Designing a minibinder for the kinase domain of human 2-5A-dependent ribonuclease

This site on the protein kinase domain of human 2-5A-dependent ribonuclease posed a problem of mixed chemistry. Aromatic and aliphatic side chains lay exposed among glutamates, an aspartate and lysines. A binder had to cover the oily surface while accommodating charged groups, which are costly to take out of water without a partner.

The target sequence: IDEKYKIADTSEGGIYLGFYEKQEVAVKTFCEGSPRAQREVSCLQSSRENSHLVTFYGSESHRGHLFVCVTLCEQTLEACLDVHRGEDVENEEDEFARNVLSSIFKAVQELHLSCGYTHQDLQPQNILIDSKKAAHLADFDKSIKWAGDPQEVKRDLEDLGRLVLYVVKKGSISFEDLKAQSNEEVVQLSPDEETKDLIHRLFHPGEHVRDCLSDLLGHPFF

The starting minibinder, 76 residues long: LGMSEDDLESIRRILRSLQFYKKGLKLDMRYEDGILYIYVYHSDPRAAQDVIEFLASAVNEQWGDKVKGVRFYAFQ

Folding the sequences together gives this model.
Amino acid sequence: IDEKYKIADTSEGGIYLGFYEKQEVAVKTFCEGSPRAQREVSCLQSSRENSHLVTFYGSESHRGHLFVCVTLCEQTLEACLDVHRGEDVENEEDEFARNVLSSIFKAVQELHLSCGYTHQDLQPQNILIDSKKAAHLADFDKSIKWAGDPQEVKRDLEDLGRLVLYVVKKGSISFEDLKAQSNEEVVQLSPDEETKDLIHRLFHPGEHVRDCLSDLLGHPFF
Amino acid sequence: LGMSEDDLESIRRILRSLQFYKKGLKLDMRYEDGILYIYVYHSDPRAAQDVIEFLASAVNEQWGDKVKGVRFYAFQ
Repeated sequence: IDEKYKIADTSEGGIYLGFYEKQEVAVKTFCEGSPRAQREVSCLQSSRENSHLVTFYGSESHRGHLFVCVTLCEQTLEACLDVHRGEDVENEEDEFARNVLSSIFKAVQELHLSCGYTHQDLQPQNILIDSKKAAHLADFDKSIKWAGDPQEVKRDLEDLGRLVLYVVKKGSISFEDLKAQSNEEVVQLSPDEETKDLIHRLFHPGEHVRDCLSDLLGHPFF
Repeated sequence: LGMSEDDLESIRRILRSLQFYKKGLKLDMRYEDGILYIYVYHSDPRAAQDVIEFLASAVNEQWGDKVKGVRFYAFQ
């Protein structure tokens, strides 16, 4: 890892734009041996072949730090929605929301079912949008390898319900405000019955909590 | 020799990422006759220079054997 340009501060050093074997990457810095570093790398290694999560290119240890190289994405979900709020194109707005949310649902489903992890920090800053408008999950330092606790899956689903409303409202309600509201309050903020039903079902996944997203990808909202 | 479309797309991704992370920064590029032209718009000349220094170093290290030259133009 050579030429680096700092793009964000973190508690353990920062995130840099850099290069890994001629590939432009985001370089996440951790203290070597950090539990956050272990969770990040373990989750990313389980997802290497996954097109819905950020790609893991590799890692490097140097002078007590671990540098983890992942996909460099051009924007967060929040920034992407700011652009769409400025555009007055009704039909493209509906299609964009459906496509972005479908991509996010598929990413979380793959994380849960294929990787066997829960994210535990799904928020707009951790949803990265590439130049093709596809969503990628990032920032797995709070992720948990799932060992059967349905509440871990339900926490991700509750964040997803808030992400549905966030996207449908084009970021006009901050995600922090949505997190502060109860599940019932979030459902009542829904602009139409299809959105309301989708969010309600995310908050009531039933006994087989990891099947919820597979079923909902067929929901009339999509 | 020369820059492939994949090479140019990699540079475009870098430019878009820099614009995303650096407020008030706008970047454009043009590739013509083997020369890469990069246009840097920012109200603070120091911030523009930091970006130019990074891009000059990165292009030279990653694509120096493919370009005939790199030109930077700074604007407010």

The binder met the target with its first and second helices. Each trial made substitutions in the working design, meaning the best one so far, and was compared with it. All structures and changes in binding described here were computed, and none was measured.

Trial 1. The binder's second helix received S57→N and Q62→W. S57 had grazed target E3, while Q62 had rested on target F19. Computed binding went down, and the starting design stayed in place. The variant could not be placed on the target with confidence, so there were no contacts to explain the loss.

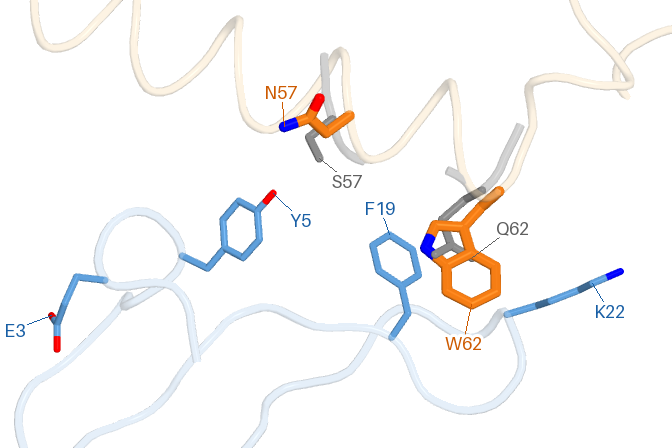
Binder S57→N and Q62→W beside target E3, Y5, F19 and K22, with old side chains in gray, new ones in orange and target residues in blue. In every panel, a dashed line is a polar contact in that particular model; the description keeps to bonds found in a majority of the models.

Trial 2. S57→D and A58→V changed neighbors on the second helix, the serine brushing target E3 and the alanine lying against target F19. The pair was predicted to boost binding greatly and was carried forward. D57 packed against target Y5, and V58 reached target Y5, L17 and F19. Binder Y21 also gained target A8 and I15, though binder L18 lost contacts. Valine probably filled the hydrophobic patch better than alanine, but its share could not be separated from the aspartate's.

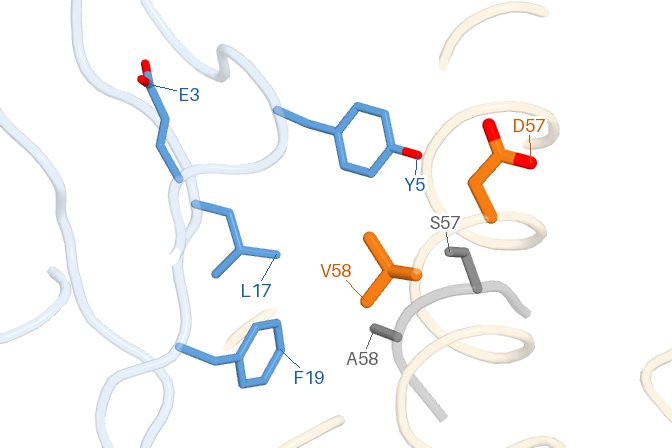
Binder S57→D and A58→V with target E3, Y5, L17 and F19.

Trial 3. Also on the second helix, A47→L altered a residue with no lasting target contact, and F54→L replaced a ring touching target Y5, I7 and L17. This variant slightly outperformed the working design in silico and took its place. L47 made no steady contact either, and L54 kept only target Y5. Contacts were lost elsewhere too, so the interface did not explain the small gain.

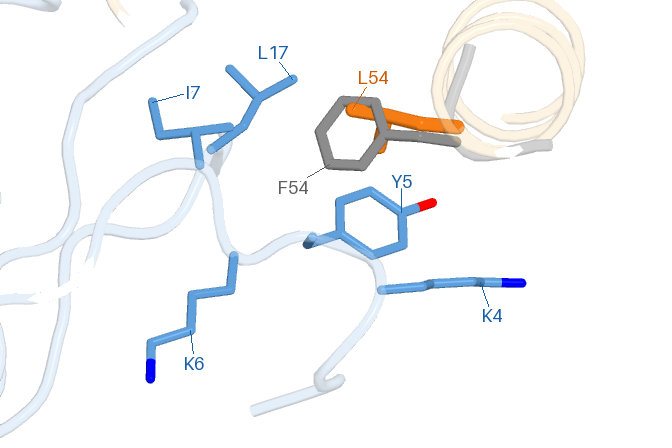
Binder F54→L with target K4, Y5, K6, I7 and L17.

Trial 4. On the first helix came S17→A and F20→N. S17 had touched target L72 and hydrogen-bonded to the backbone of target C73, while F20 had covered target C73, T76 and A79. Computed binding fell. A17 kept the packing without the hydrogen bond, and N20 only skimmed the surface. Either the missing bond or the loss of the broad aromatic ring could have been responsible.

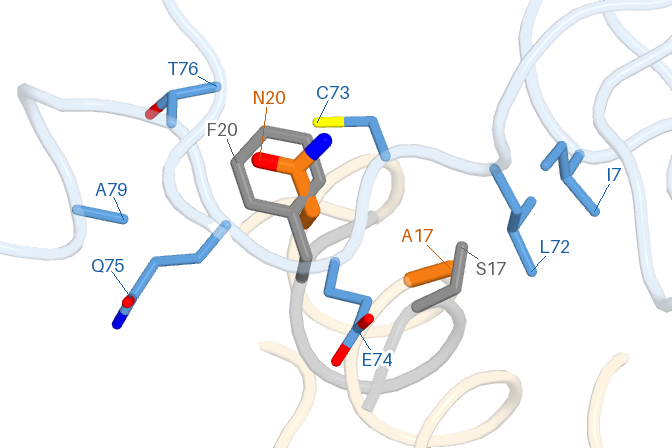
Binder S17→A and F20→N with target I7, L72, C73, E74, Q75, T76 and A79.

Trial 5. R16→Y and Y21→L both lay on the first helix. R16 had formed a salt bridge with target E74, and Y21 had nestled against target I7, A8, I15 and C73. The variant underperformed badly in silico. No reliable complex emerged, so it was only an inference that losing the positive charge, the ring or both had done the damage.

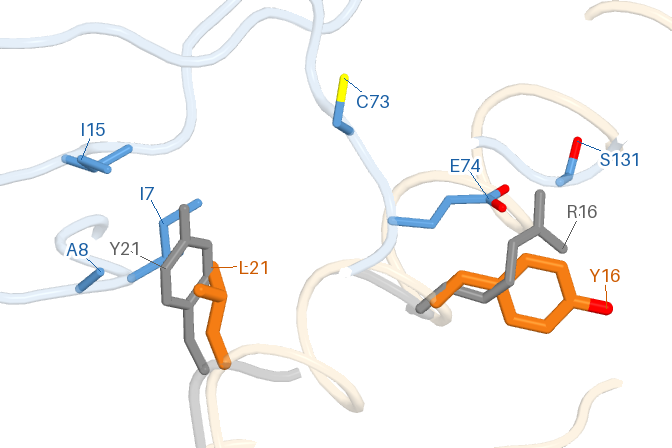
Binder R16→Y and Y21→L with target I7, A8, I15, C73, E74 and S131.

Trial 6. S10→Y and S17→T replaced two first-helix serines, hydrogen-bonded respectively to target E24 and the backbone of target C73. Computed binding dropped sharply. The binder's placement became uncertain, leaving no new contacts to inspect. A bulky ring or an added methyl branch may have crowded a spot where serine fitted.

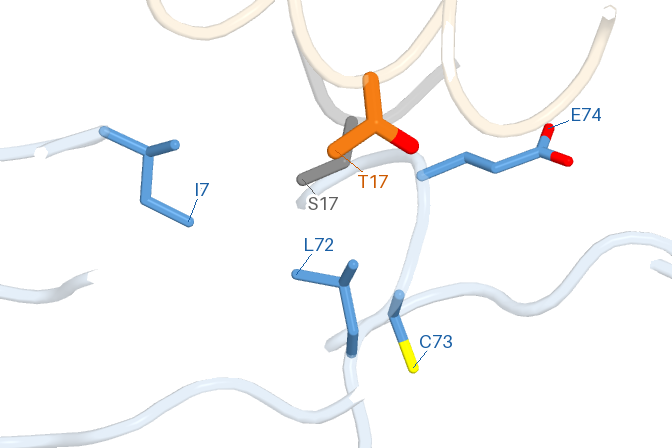
Binder S17→T with target I7, L72, C73 and E74.

Trial 7. S10→R was paired with V58→Q. The serine had hydrogen-bonded to target E24, and the valine had sat on target Y5 and F19. Together they were predicted to diminish binding greatly. Yet R10 made a salt bridge with target E24 and a hydrogen bond to the backbone of target K22, while Q58 kept the valine's partners and hydrogen-bonded to target Y5. Perhaps these bonds did not repay the cost of ordering long side chains and putting an amide on a hydrophobic patch.

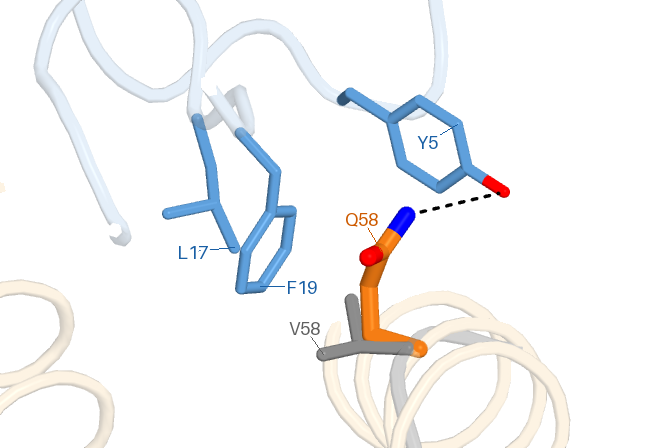
Binder V58→Q with target Y5, L17 and F19.

Trial 8. The second helix took D57→L and Q62→W. D57 had touched target Y5 and formed a salt bridge with target K4, and Q62 had leaned on target F19. Computed binding went far down. L57 retained only target Y5, W62 found nothing beyond target F19, and binder R16 lost its salt bridge to target E74. The added hydrophobic bulk apparently bought little packing in exchange for the polar groups it displaced.

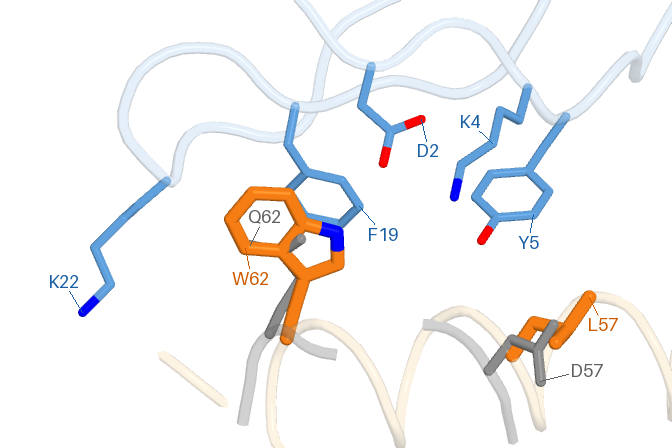
Binder D57→L and Q62→W with target D2, K4, Y5, F19 and K22.

Trial 9. R13→N and R16→I exchanged two first-helix arginines that had formed salt bridges with target E24 and E74, respectively. The result was a large fall in computed binding. No bound arrangement could be trusted, but removing two positive charges opposite an acidic stretch of the target was a plausible cause.

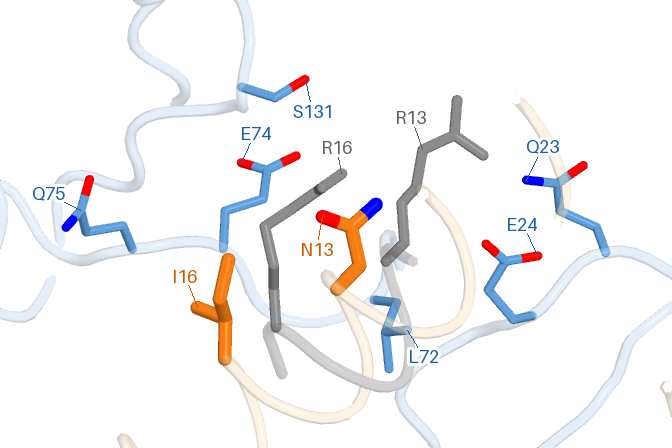
Binder R13→N and R16→I with target Q23, E24, L72, E74, Q75 and S131.

Trial 10. F20→Q and Q62→Y changed one residue on each helix. F20 had lain over target C73, T76 and A79, and Q62 against target F19. The variant underperformed slightly in silico. Q20 touched target Q75 and T76, hydrogen-bonding to the latter's backbone, while Y62 bonded to target D2 and packed against target K4 and F19. These additions may have nearly offset the missing phenyl ring and other losses, including binder V58's contact with target Y5.

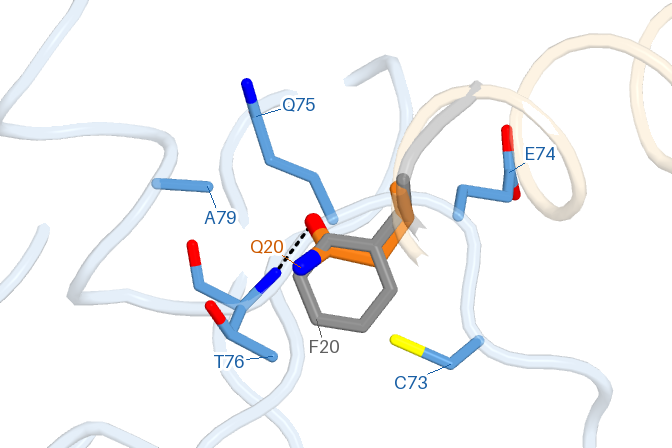
Binder F20→Q with target C73, E74, Q75, T76 and A79.

Trial 11. R16→L replaced the salt-bridge partner of target E74, and L54→D replaced a leucine resting on target Y5. Predicted binding diminished steeply. Both new residues touched the same partners as before, but L16 could not pair with a charge, and D54 set a carboxylate against an aromatic ring. Either mismatch could have accounted for the drop.

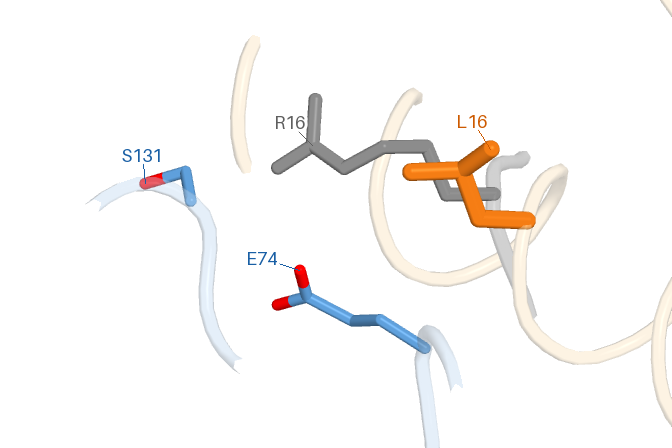
Binder R16→L with target E74 and S131.

Trial 12. E53→D and E61→N changed two second-helix glutamates, neither in steady contact with the target. Computed binding went up, and the variant became the working design. N61 hydrogen-bonded to target Y5, while D53 just brushed target K4. Binder L54 gained packing on target K4, although binder D57 lost its salt bridge there and sat near the like charge of target D2. The short, neutral amide may have suited the tyrosine, but neither substitution was tested alone.

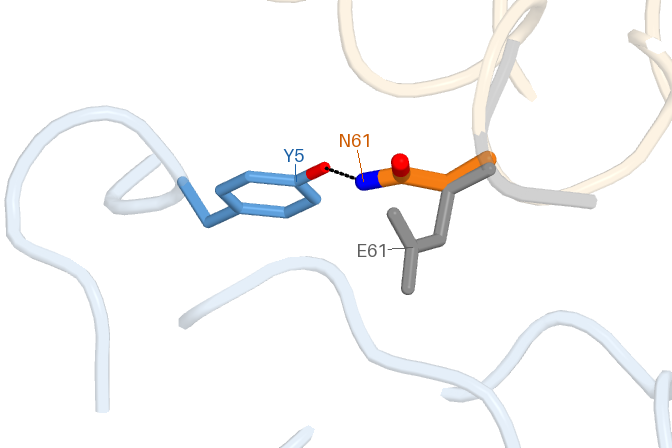
Binder E61→N with target Y5.

Trial 13. S17→M came with D57→E. S17 had sat against target L72 and the C73 backbone, and D57 had packed against and hydrogen-bonded to target Y5. In silico, the variant underperformed by a wide margin. M17 spread across target I7, L17 and L72, and E57 still touched target Y5, but both hydrogen bonds vanished, as did binder S10's bond to target E24. The longer side chains may have nudged the helices out of position.

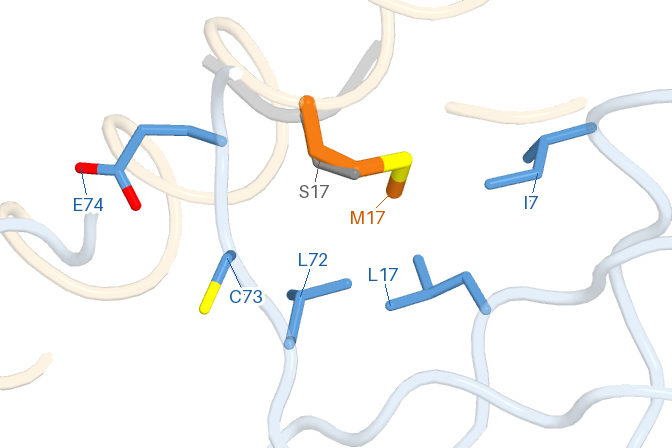
Binder S17→M with target I7, L17, L72, C73 and E74.

Trial 14. S17→A returned, this time with K26→R. The serine had bonded to the backbone of target C73, whereas K26, on the binder's first strand, had no regular partner on the target. Computed binding was essentially unchanged, and the working design was kept. A17 still touched target L72, R26 remained out of steady contact, and binder D57 regained its salt bridge with target K4. The serine's hydrogen bond thus looked dispensable, making F20→N the likelier cause of the loss in trial 4.

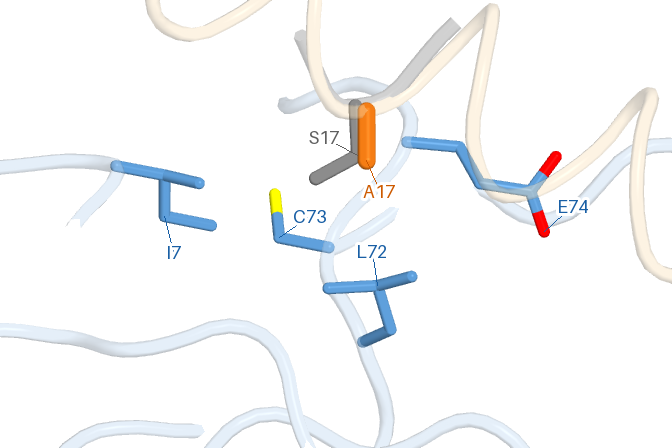
Binder S17→A with target I7, L72, C73 and E74.

Trial 15. S17→V and L54→W changed the serine beside target L72 and C73 and the leucine on target K4 and Y5. Computed binding went down heavily. V17 touched target L17 and L72, while W54 spanned target E3, K4, Y5 and L17 and bonded to the K4 backbone. However, binder I14 lost target L17, and binder F20 lost target C73. Extra bulk at either position may have disrupted the neighbors' packing.

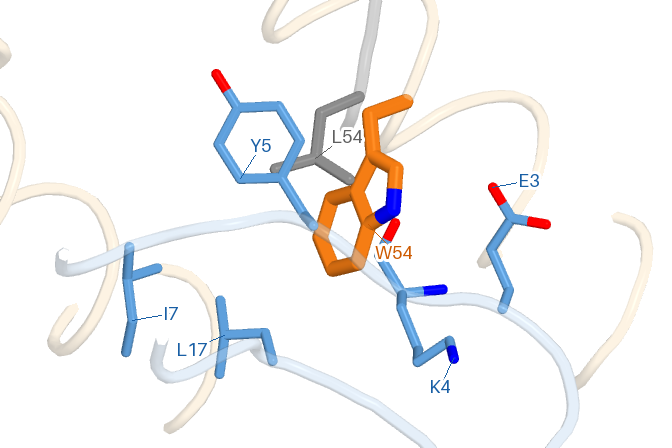
Binder L54→W with target E3, K4, Y5, I7 and L17.

Trial 16. Y21→F removed the hydroxyl from the ring against target I7, A8, I15 and C73, and Q62→V shortened the side chain on target F19. The pair was predicted to diminish binding. Both new residues kept the old partners, so the contacts gave little explanation, though binder L54 slipped off target K4. The hydroxyl or the amide may have been useful in facing water.

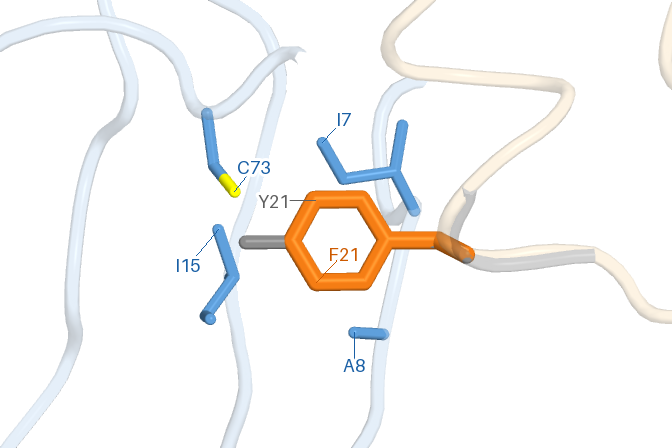
Binder Y21→F with target I7, A8, I15 and C73.

Trial 17. Y21→V and Q62→Y revisited the same residues, the tyrosine on target I7, A8, I15 and C73 and the glutamine on target F19. This variant greatly underperformed the working design in silico. V21 reached only target I7, and Y62 only target F19. Since Q62→Y had accompanied just a slight loss in trial 10, shrinking the side chain at binder position 21 was the stronger suspect.

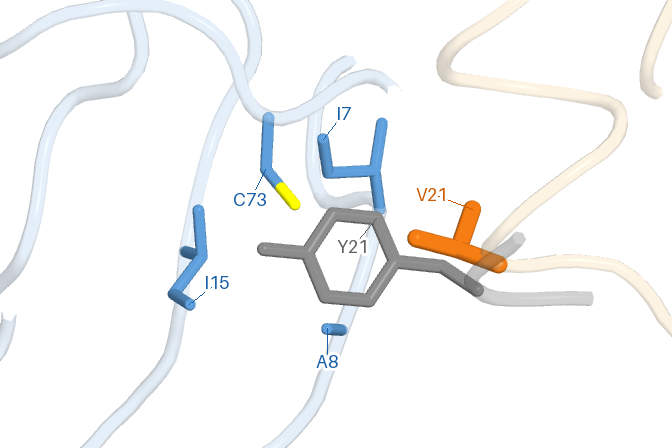
Binder Y21→V with target I7, A8, I15 and C73.

The best design overall came from trial 12 and carried A47→L, E53→D, F54→L, S57→D, A58→V and E61→N. Its computed binding was far above that of the start, and its interface was predicted with confidence.

The final sequence: LGMSEDDLESIRRILRSLQFYKKGLKLDMRYEDGILYIYVYHSDPRLAQDVIDLLADVVNNQWGDKVKGVRFYAFQ

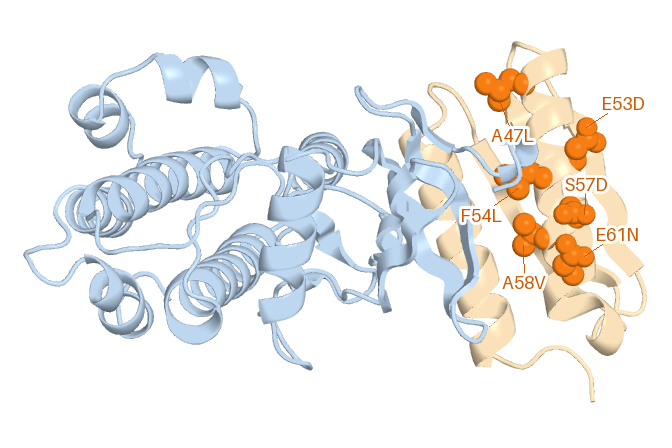
The whole final complex, with the target in pale blue, the binder in pale orange and the side chains that differ from the start as orange spheres.

On the binder's first helix, the predictions favored keeping R13 and R16 opposite target E24 and E74, with S10 hydrogen-bonding to target E24. They favored aromatic rings at F20, over target C73, T76 and A79, and at Y21, over target I7, A8 and I15. Binder I14 and L18 supplied hydrophobic packing but were never varied. Position 17 appeared to need a small residue, serine or alanine, since every pair containing threonine, valine or methionine there sharply lowered computed binding.

On the second helix, the predictions favored modest side chains around target Y5 and F19: hydrophobic L54 and V58, short polar D57 and N61 to hydrogen-bond with the tyrosine, and the original Q62. They went against variants that removed the arginines, shrank the first helix's rings, put polar groups at binder positions 54 or 58, or placed tryptophan at 54 or 62. Because substitutions always came in pairs, each preference remained an inference. Overall, the predictions favored matched charges and well-fitted side chains over simply touching more of the target.